The target was an EF-hand domain-containing protein from Thermomonosporaceae, or possibly one domain of it.

Target sequence: MANVEDYRATFEMVDVDGDGYISAAELKNLMSALGQEITDSRAVEVIVEGDRSRDGKLSLEEFAQFVASYGI

Starting nanobody binder, numbered sequentially along the chain: QVQLQESGGGLVQPGGSLRLSCAASGSTISNMIMGWYRQDPGKGRELVALILSAAIKIYAGSVKGRFTISRDNAKNTVYLEMSSLKPEDTAVYYCNAIKFLRGGGREDFWGQGTQVTVSS

Folding the sequences together gives this model.
Amino acid sequence: MANVEDYRATFEMVDVDGDGYISAAELKNLMSALGQEITDSRAVEVIVEGDRSRDGKLSLEEFAQFVASYGI
Amino acid sequence: QVQLQESGGGLVQPGGSLRLSCAASGSTISNMIMGWYRQDPGKGRELVALILSAAIKIYAGSVKGRFTISRDNAKNTVYLEMSSLKPEDTAVYYCNAIKFLRGGGREDFWGQGTQVTVSS
Repeated sequence: MANVEDYRATFEMVDVDGDGYISAAELKNLMSALGQEITDSRAVEVIVEGDRSRDGKLSLEEFAQFVASYGI
Repeated sequence: QVQLQESGGGLVQPGGSLRLSCAASGSTISNMIMGWYRQDPGKGRELVALILSAAIKIYAGSVKGRFTISRDNAKNTVYLEMSSLKPEDTAVYYCNAIKFLRGGGREDFWGQGTQVTVSS
């Protein structure tokens, strides 16, 4: 498992809004930059699976887990 | 806005080493994904390495264990340390910067390229 702190700097690059969460659009944009294109529905699915308490966004911990699942 | 200038290319024998530098100006690279790509004549650009943060680096399989990407945000510079060079590493190497935009877009910036030639 990835150390969450290893992903903080990257999370902050992607979290352009600076609200401490990553939207489906931001996640899709990151994955595209990494050559790992995902669909809108897949991005939403990842957000829904990881977000129980916010308005459809990923926290740092959930982000780290997702990105690590791609071997990154 | 950001301008990228590569340096450090040249002619080297197989098994040799080179260090490429990418100096950025016009904007800080601290919030950007940086990368190195390479291109043979008549082919598209191929990813060599990406660096998201100091802890998160991605390499093409053909260069893993031989190449190391690093960044120095204080110097606004990215490096590619190349060792155990092979003739198939011969290419023009390009530095790339990716900045994410509000609203889900991104901007890509490219340098002019530096030639690396590995030949006996």

All structures and binding changes were computed by structure prediction, and none was measured in the laboratory.

L52T+F100R in the binder was expected to lower affinity for the target sharply. In the parent sequence, L52 in CDR2 lay against target T10 and L34, and F100 in CDR3 covered target V14, N29, L30 and A33. The variant could not be placed reliably on the target. A smaller polar residue and a charged one probably suited this largely nonpolar surface poorly, although their effects could not be separated.

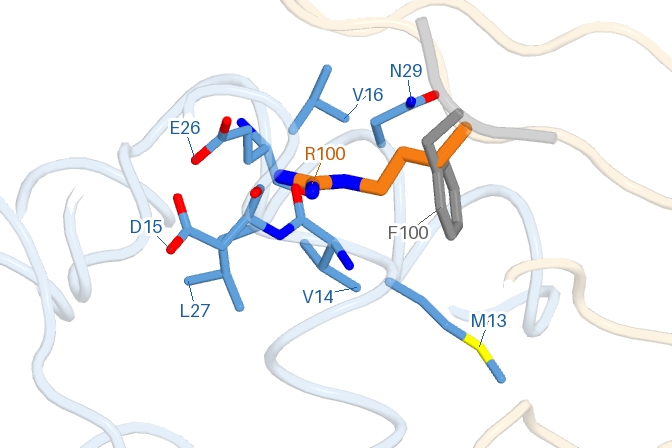
F100R in the variant laid onto the parent's pose, with the old side chain in gray, the new one in orange and target residues, including M13, V14 and N29, in blue. In every panel, a dashed line is a polar contact in that particular model; the text counts only contacts that most of the models share.

The predicted effect of R106W was to weaken binding. Binder R106, in CDR3, had rested against target A33, and with tryptophan there the binding geometry became uncertain. The substitution traded a flexible, positively charged side chain for a rigid, neutral one, which may have been a disadvantage against this acidic target.

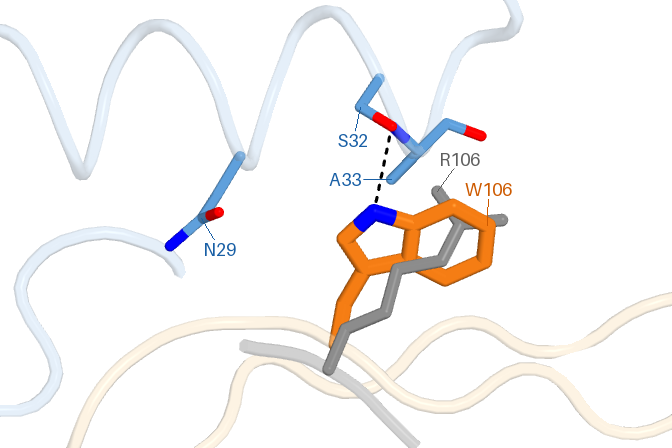
R106W beside target N29, S32 and A33.

The I33W+I98L variant was predicted to bind the target much worse. Binder I33 in CDR1 had only grazed target M13, L30 and A33, while binder I98 in CDR3 sat against target A33. No dependable model of the complex emerged. Both substitutions preserved hydrophobicity, so excess bulk at position 33 or altered branching at position 98 may have spoiled the fit.

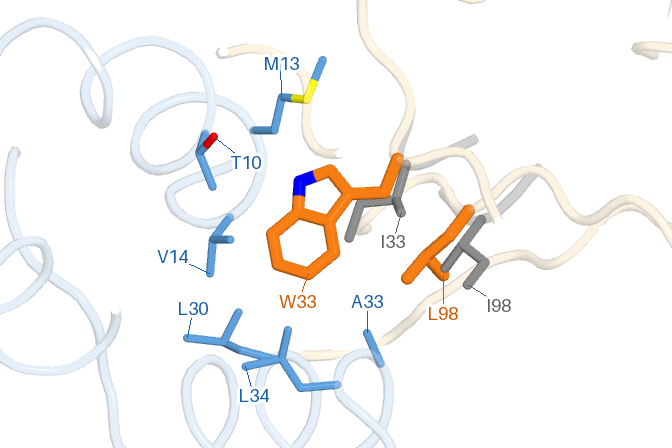
I33W+I98L with target M13, L30, A33 and L34.

With I56S, binding was expected to stay level with the parent sequence, which was retained. Binder I56 in CDR2 had leaned on target Y7, whereas serine made only glancing contact with target D6, Y7, T10 and I72. The isoleucine's contact with the aromatic ring therefore appeared dispensable.

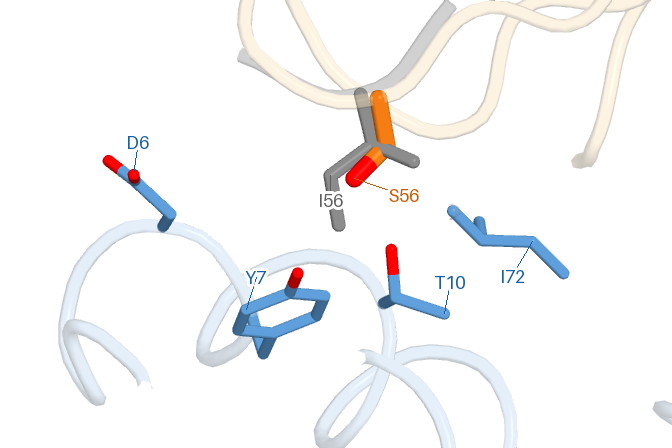
I56S near target D6, Y7, T10 and I72.

S30A in the binder was expected to leave affinity intact and was not kept. This CDR1 position brushed target M13 as either serine or alanine, suggesting that the hydroxyl contributed little to the interface.

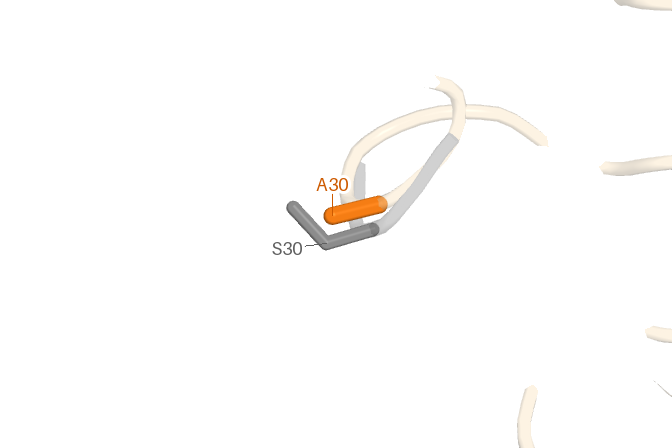
S30A, with no target residue near enough to be drawn.

The modelled effect of L50F+G105E was to leave binding much as it was. Phenylalanine at CDR2 position 50 maintained the leucine's contact with target L34, and glutamate at CDR3 position 105 preserved the glycine's backbone hydrogen bond to target N29. Binder R106 also came to lie against target N29 and hydrogen-bond to it. These added contacts brought no net predicted gain, and the pair was not carried forward.

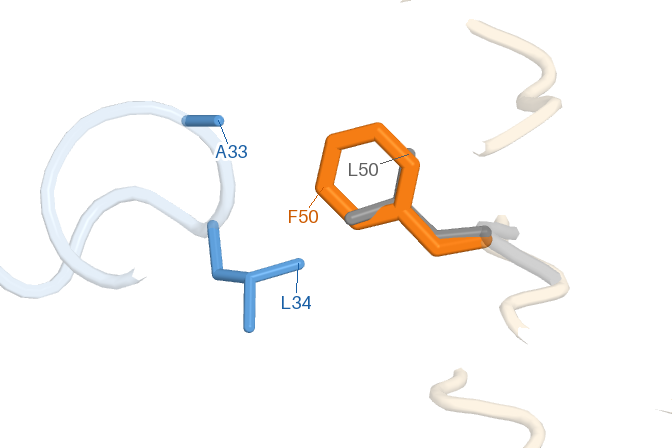
L50F beside target A33 and L34.

The I56V variant was predicted to bind about as well as the parent sequence. Valine kept the contact with target Y7 and added one with target I72, in a loop at the C-terminus. This shorter hydrophobic side chain was apparently accommodated without benefit, and isoleucine stayed in place.

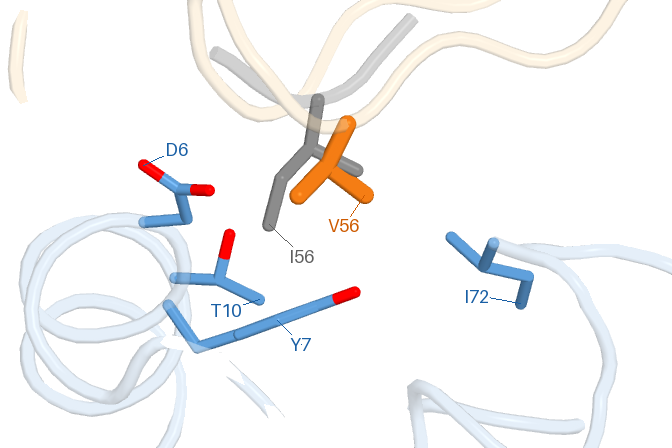
I56V with target D6, Y7, T10 and I72.

After S30G, binding was expected to remain at the level of the parent sequence, which again went unchanged. Glycine, like serine, lay at the very edge of contact with target M13. Together with the alanine result, this implied that the interface did not depend on a side chain at binder position 30.

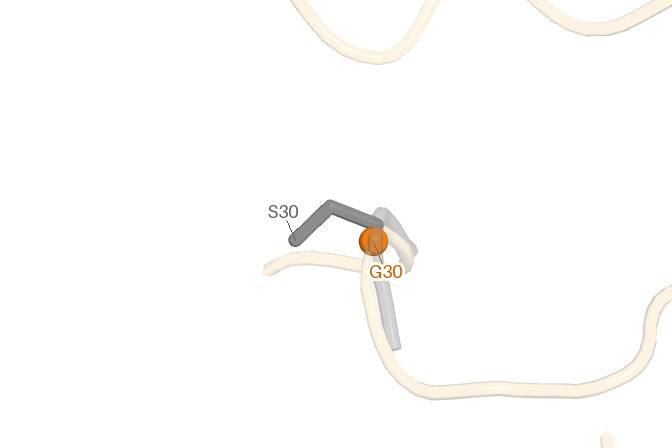
S30G, shown without target residues because none lay close enough.

I56R in the binder was expected to have little effect on affinity and was not adopted. Where isoleucine had simply rested on target Y7, arginine lay along target D6 and Y7, forming a salt bridge to the former and a hydrogen bond to the latter. Binder R106 gained a hydrogen bond to the backbone of target N29, while binder A55 lost its contact with target D6. That loss, or the cost of stripping water from charged groups, may have offset the new polar interactions.

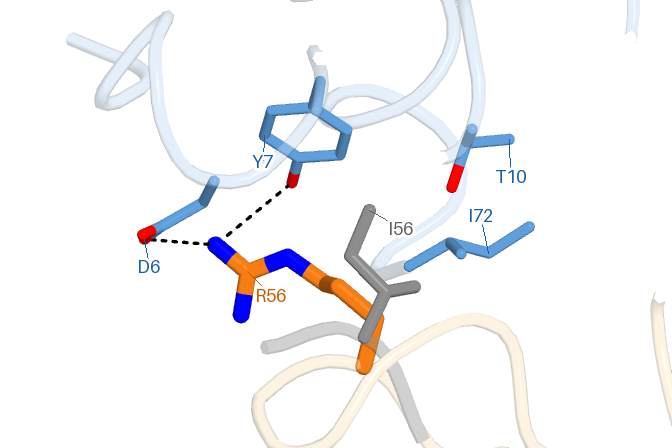
I56R alongside target D6, Y7, T10 and I72.

The computed effect of R106E was to weaken binding severely. The arginine had contacted target A33, and the glutamate variant had no well-defined position on the target. Reversing the charge against an acidic protein plausibly introduced repulsion, consistent with the milder predicted penalty for neutral tryptophan.

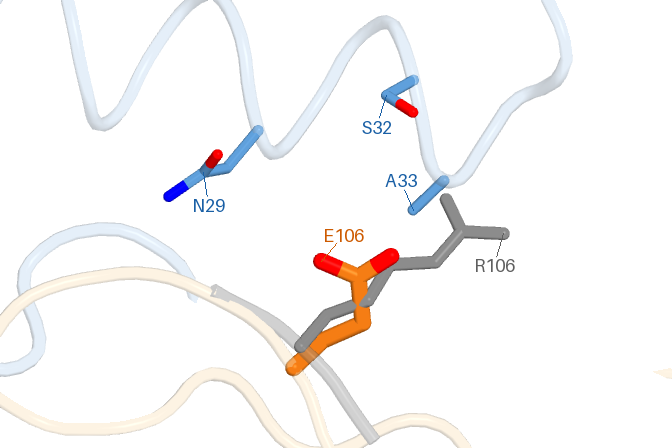
R106E next to target N29, S32 and A33.

The I33E variant was predicted to bind far worse than the parent sequence. Although binder I33 made only marginal contact with target M13, L30 and A33, its replacement alone left the complex without a reliable model. A carboxylate facing those nonpolar residues would probably be poorly solvated and lack a partner. The isoleucine may also have helped to support the neighbouring binder loops.

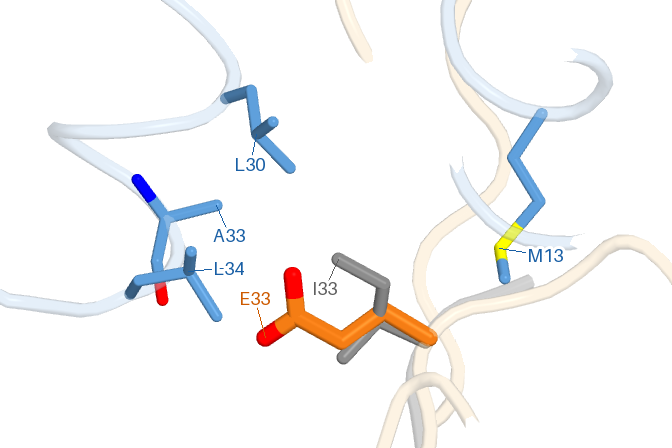
I33E facing target M13, L30, A33 and L34.

With I56L, binding was expected to increase, and this variant became the parent sequence. Leucine preserved the isoleucine's contact with target Y7 and also engaged target I72. Valine had reached the same residues without a predicted gain, so the contacts alone did not explain the result. Leucine branches farther from the backbone and may have fitted this hydrophobic surface more closely.

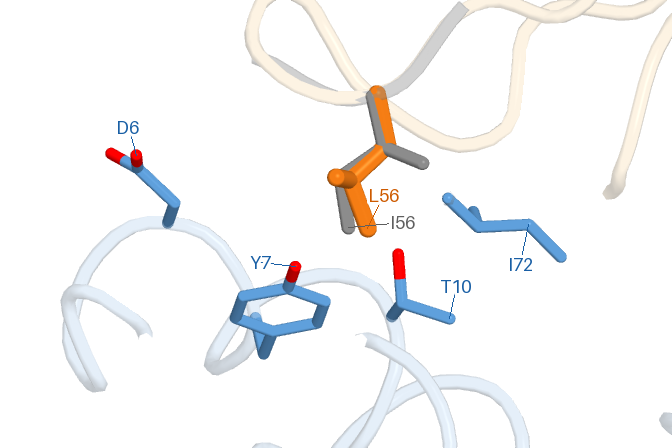
I56L with target D6, Y7, T10 and I72.

R106H in the binder was expected to reduce affinity greatly. The parent's arginine lay against target A33, whereas the histidine variant could not be positioned with confidence. Histidine is shorter and mostly uncharged at neutral pH. All three replacements at this position had thus removed both the positive charge and the long reach of arginine, and either loss may have mattered more than the modest contact suggested.

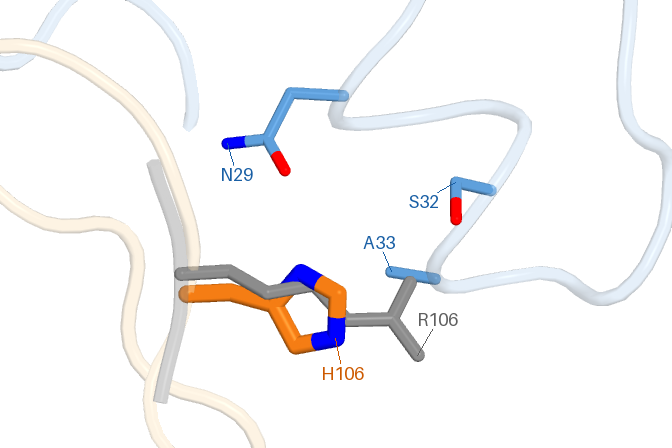
R106H near target N29, S32 and A33.

The predicted effect of L52F+F100I was to weaken binding drastically. In the parent sequence, L52 contacted target T10 and L34, and F100 spanned target M13, V14, N29, L30 and A33. The variant's arrangement on the target was uncertain. Both new residues were hydrophobic, which pointed to a problem of shape, whether crowding at position 52, incomplete filling at position 100 or both.

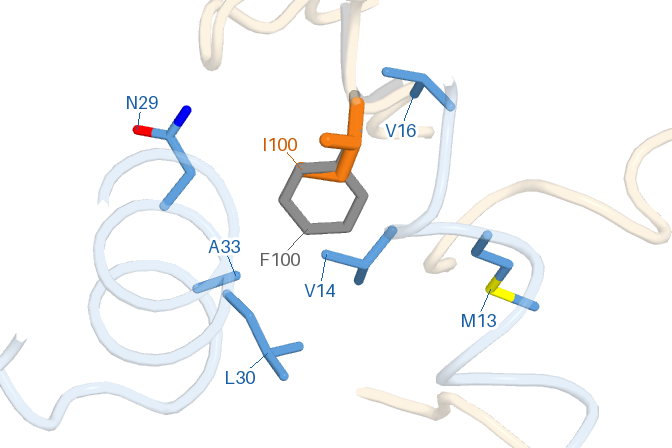
F100I with target M13, V14, N29, L30 and A33.

The F100V variant was predicted to bind the target much more weakly. No trustworthy complex was obtained once valine replaced the ring that had bridged target M13 and V14 on one helix and target N29, L30 and A33 on another. This substitution isolated the importance of binder F100, whose broad aromatic surface valine presumably could not match. Loss of the ring could also have accounted for the results of both double variants involving this position.

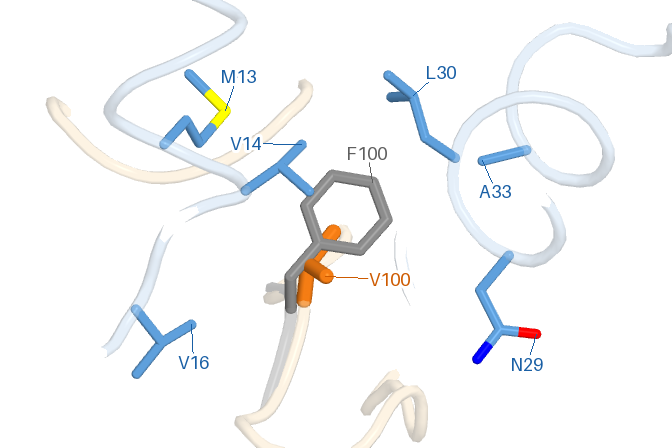
F100V among target M13, V14, N29, L30 and A33.

With G104A, binding was expected to rise above that of the parent sequence, and the substitution was carried forward. Alanine at this CDR3 position retained the glycine's backbone hydrogen bond to target N29 and added contacts with target A25 and E26. Binder R102 also came to rest against target V16. The methyl group probably filled a small space along the target helix and may have restrained the glycine-rich loop.

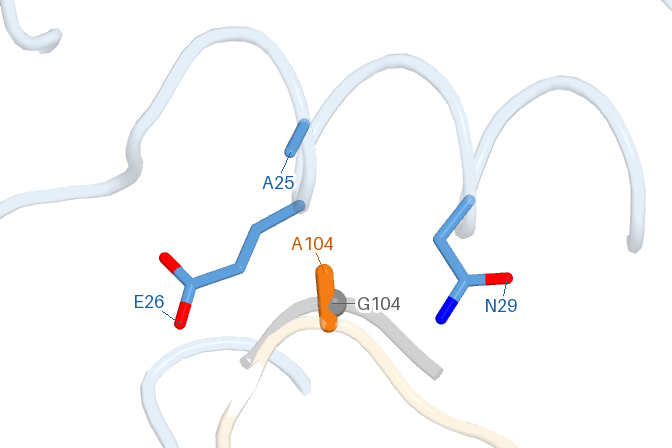
G104A beside target A25, E26 and N29.

G105H+D108E in the binder was expected to raise affinity, and both CDR3 substitutions entered the parent sequence. Histidine kept the glycine's backbone hydrogen bond to target N29, while position 108 made no persistent target contact as either aspartate or glutamate. Binder R106 gained hydrogen bonds to target N29, including its backbone, and a contact with target S32, while binder R102 lost its contact with target V16. The pair may have acted indirectly by reshaping the loop, but neither substitution could be credited alone. Similar R106 hydrogen bonds had appeared in earlier variants without a predicted gain, so they were at most a partial explanation.

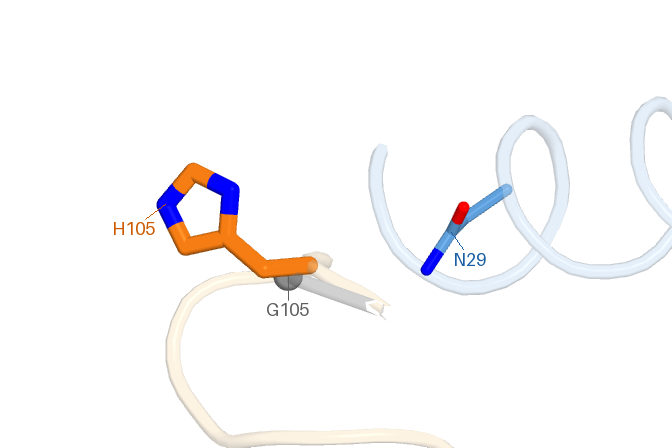
G105H next to target N29.

The modelled effect of A54D+I58M was to leave binding essentially unchanged, and these CDR2 substitutions were not retained. Binder position 54 had no stable target contact before or after the change. Methionine at position 58 reproduced the isoleucine's contacts with target L34 and I72, suggesting that another nonpolar side chain of similar size could serve there.

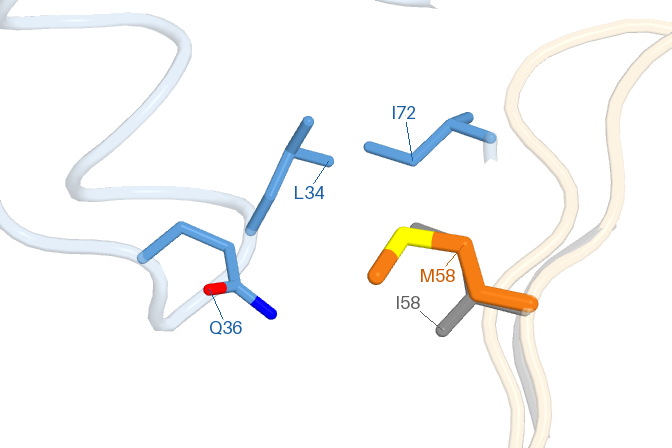
I58M with target L34, Q36 and I72.

The best design combined I56L, G104A, G105H and D108E. It was predicted to bind far better than the starting nanobody, and its interface was modelled with moderate confidence.

Final binder sequence: QVQLQESGGGLVQPGGSLRLSCAASGSTISNMIMGWYRQDPGKGRELVALILSAALKIYAGSVKGRFTISRDNAKNTVYLEMSSLKPEDTAVYYCNAIKFLRGAHREEFWGQGTQVTVSS

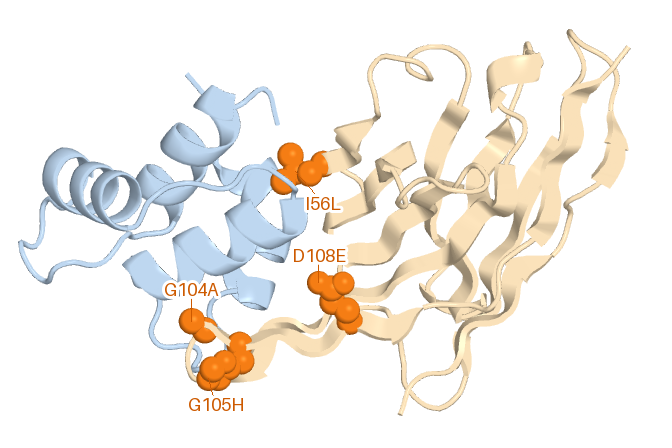
The whole final complex, with the target in pale blue, the binder in pale orange and the side chains that differ from the start as orange spheres.

Overall, the predictions favored close-fitting nonpolar coverage of the target's helices. Binder F100 appeared to need its large ring to span target M13, V14, N29, L30 and A33, and binder I33, which lay against target M13 in the final model, was best left as isoleucine. Binder L50, L52 and I58 surrounded target L34, and binder I98 met target A33. Positions 50 and 58 accepted other hydrophobic residues in double variants, whereas L52 and I98 were changed only alongside substitutions at sensitive positions, leaving their own requirements unresolved. Binder position 56 tolerated varied chemistry, but only leucine, against target Y7 and I72, improved predicted binding.

In CDR3, the predictions favored arginine at position 106, which in the final model hydrogen-bonded to target N29 and S32 and lay against target S32 and A33. They also favored alanine over glycine at position 104 and the pairing of H105 with E108, with the backbone at positions 104 and 105 still bonded to target N29. Binder R102 formed a salt bridge with target D17, although its contribution was never tested. The changes to avoid were shrinking F100, placing a negative charge at position 33 and replacing R106, while changes at the peripheral positions 30 and 54 brought no predicted benefit.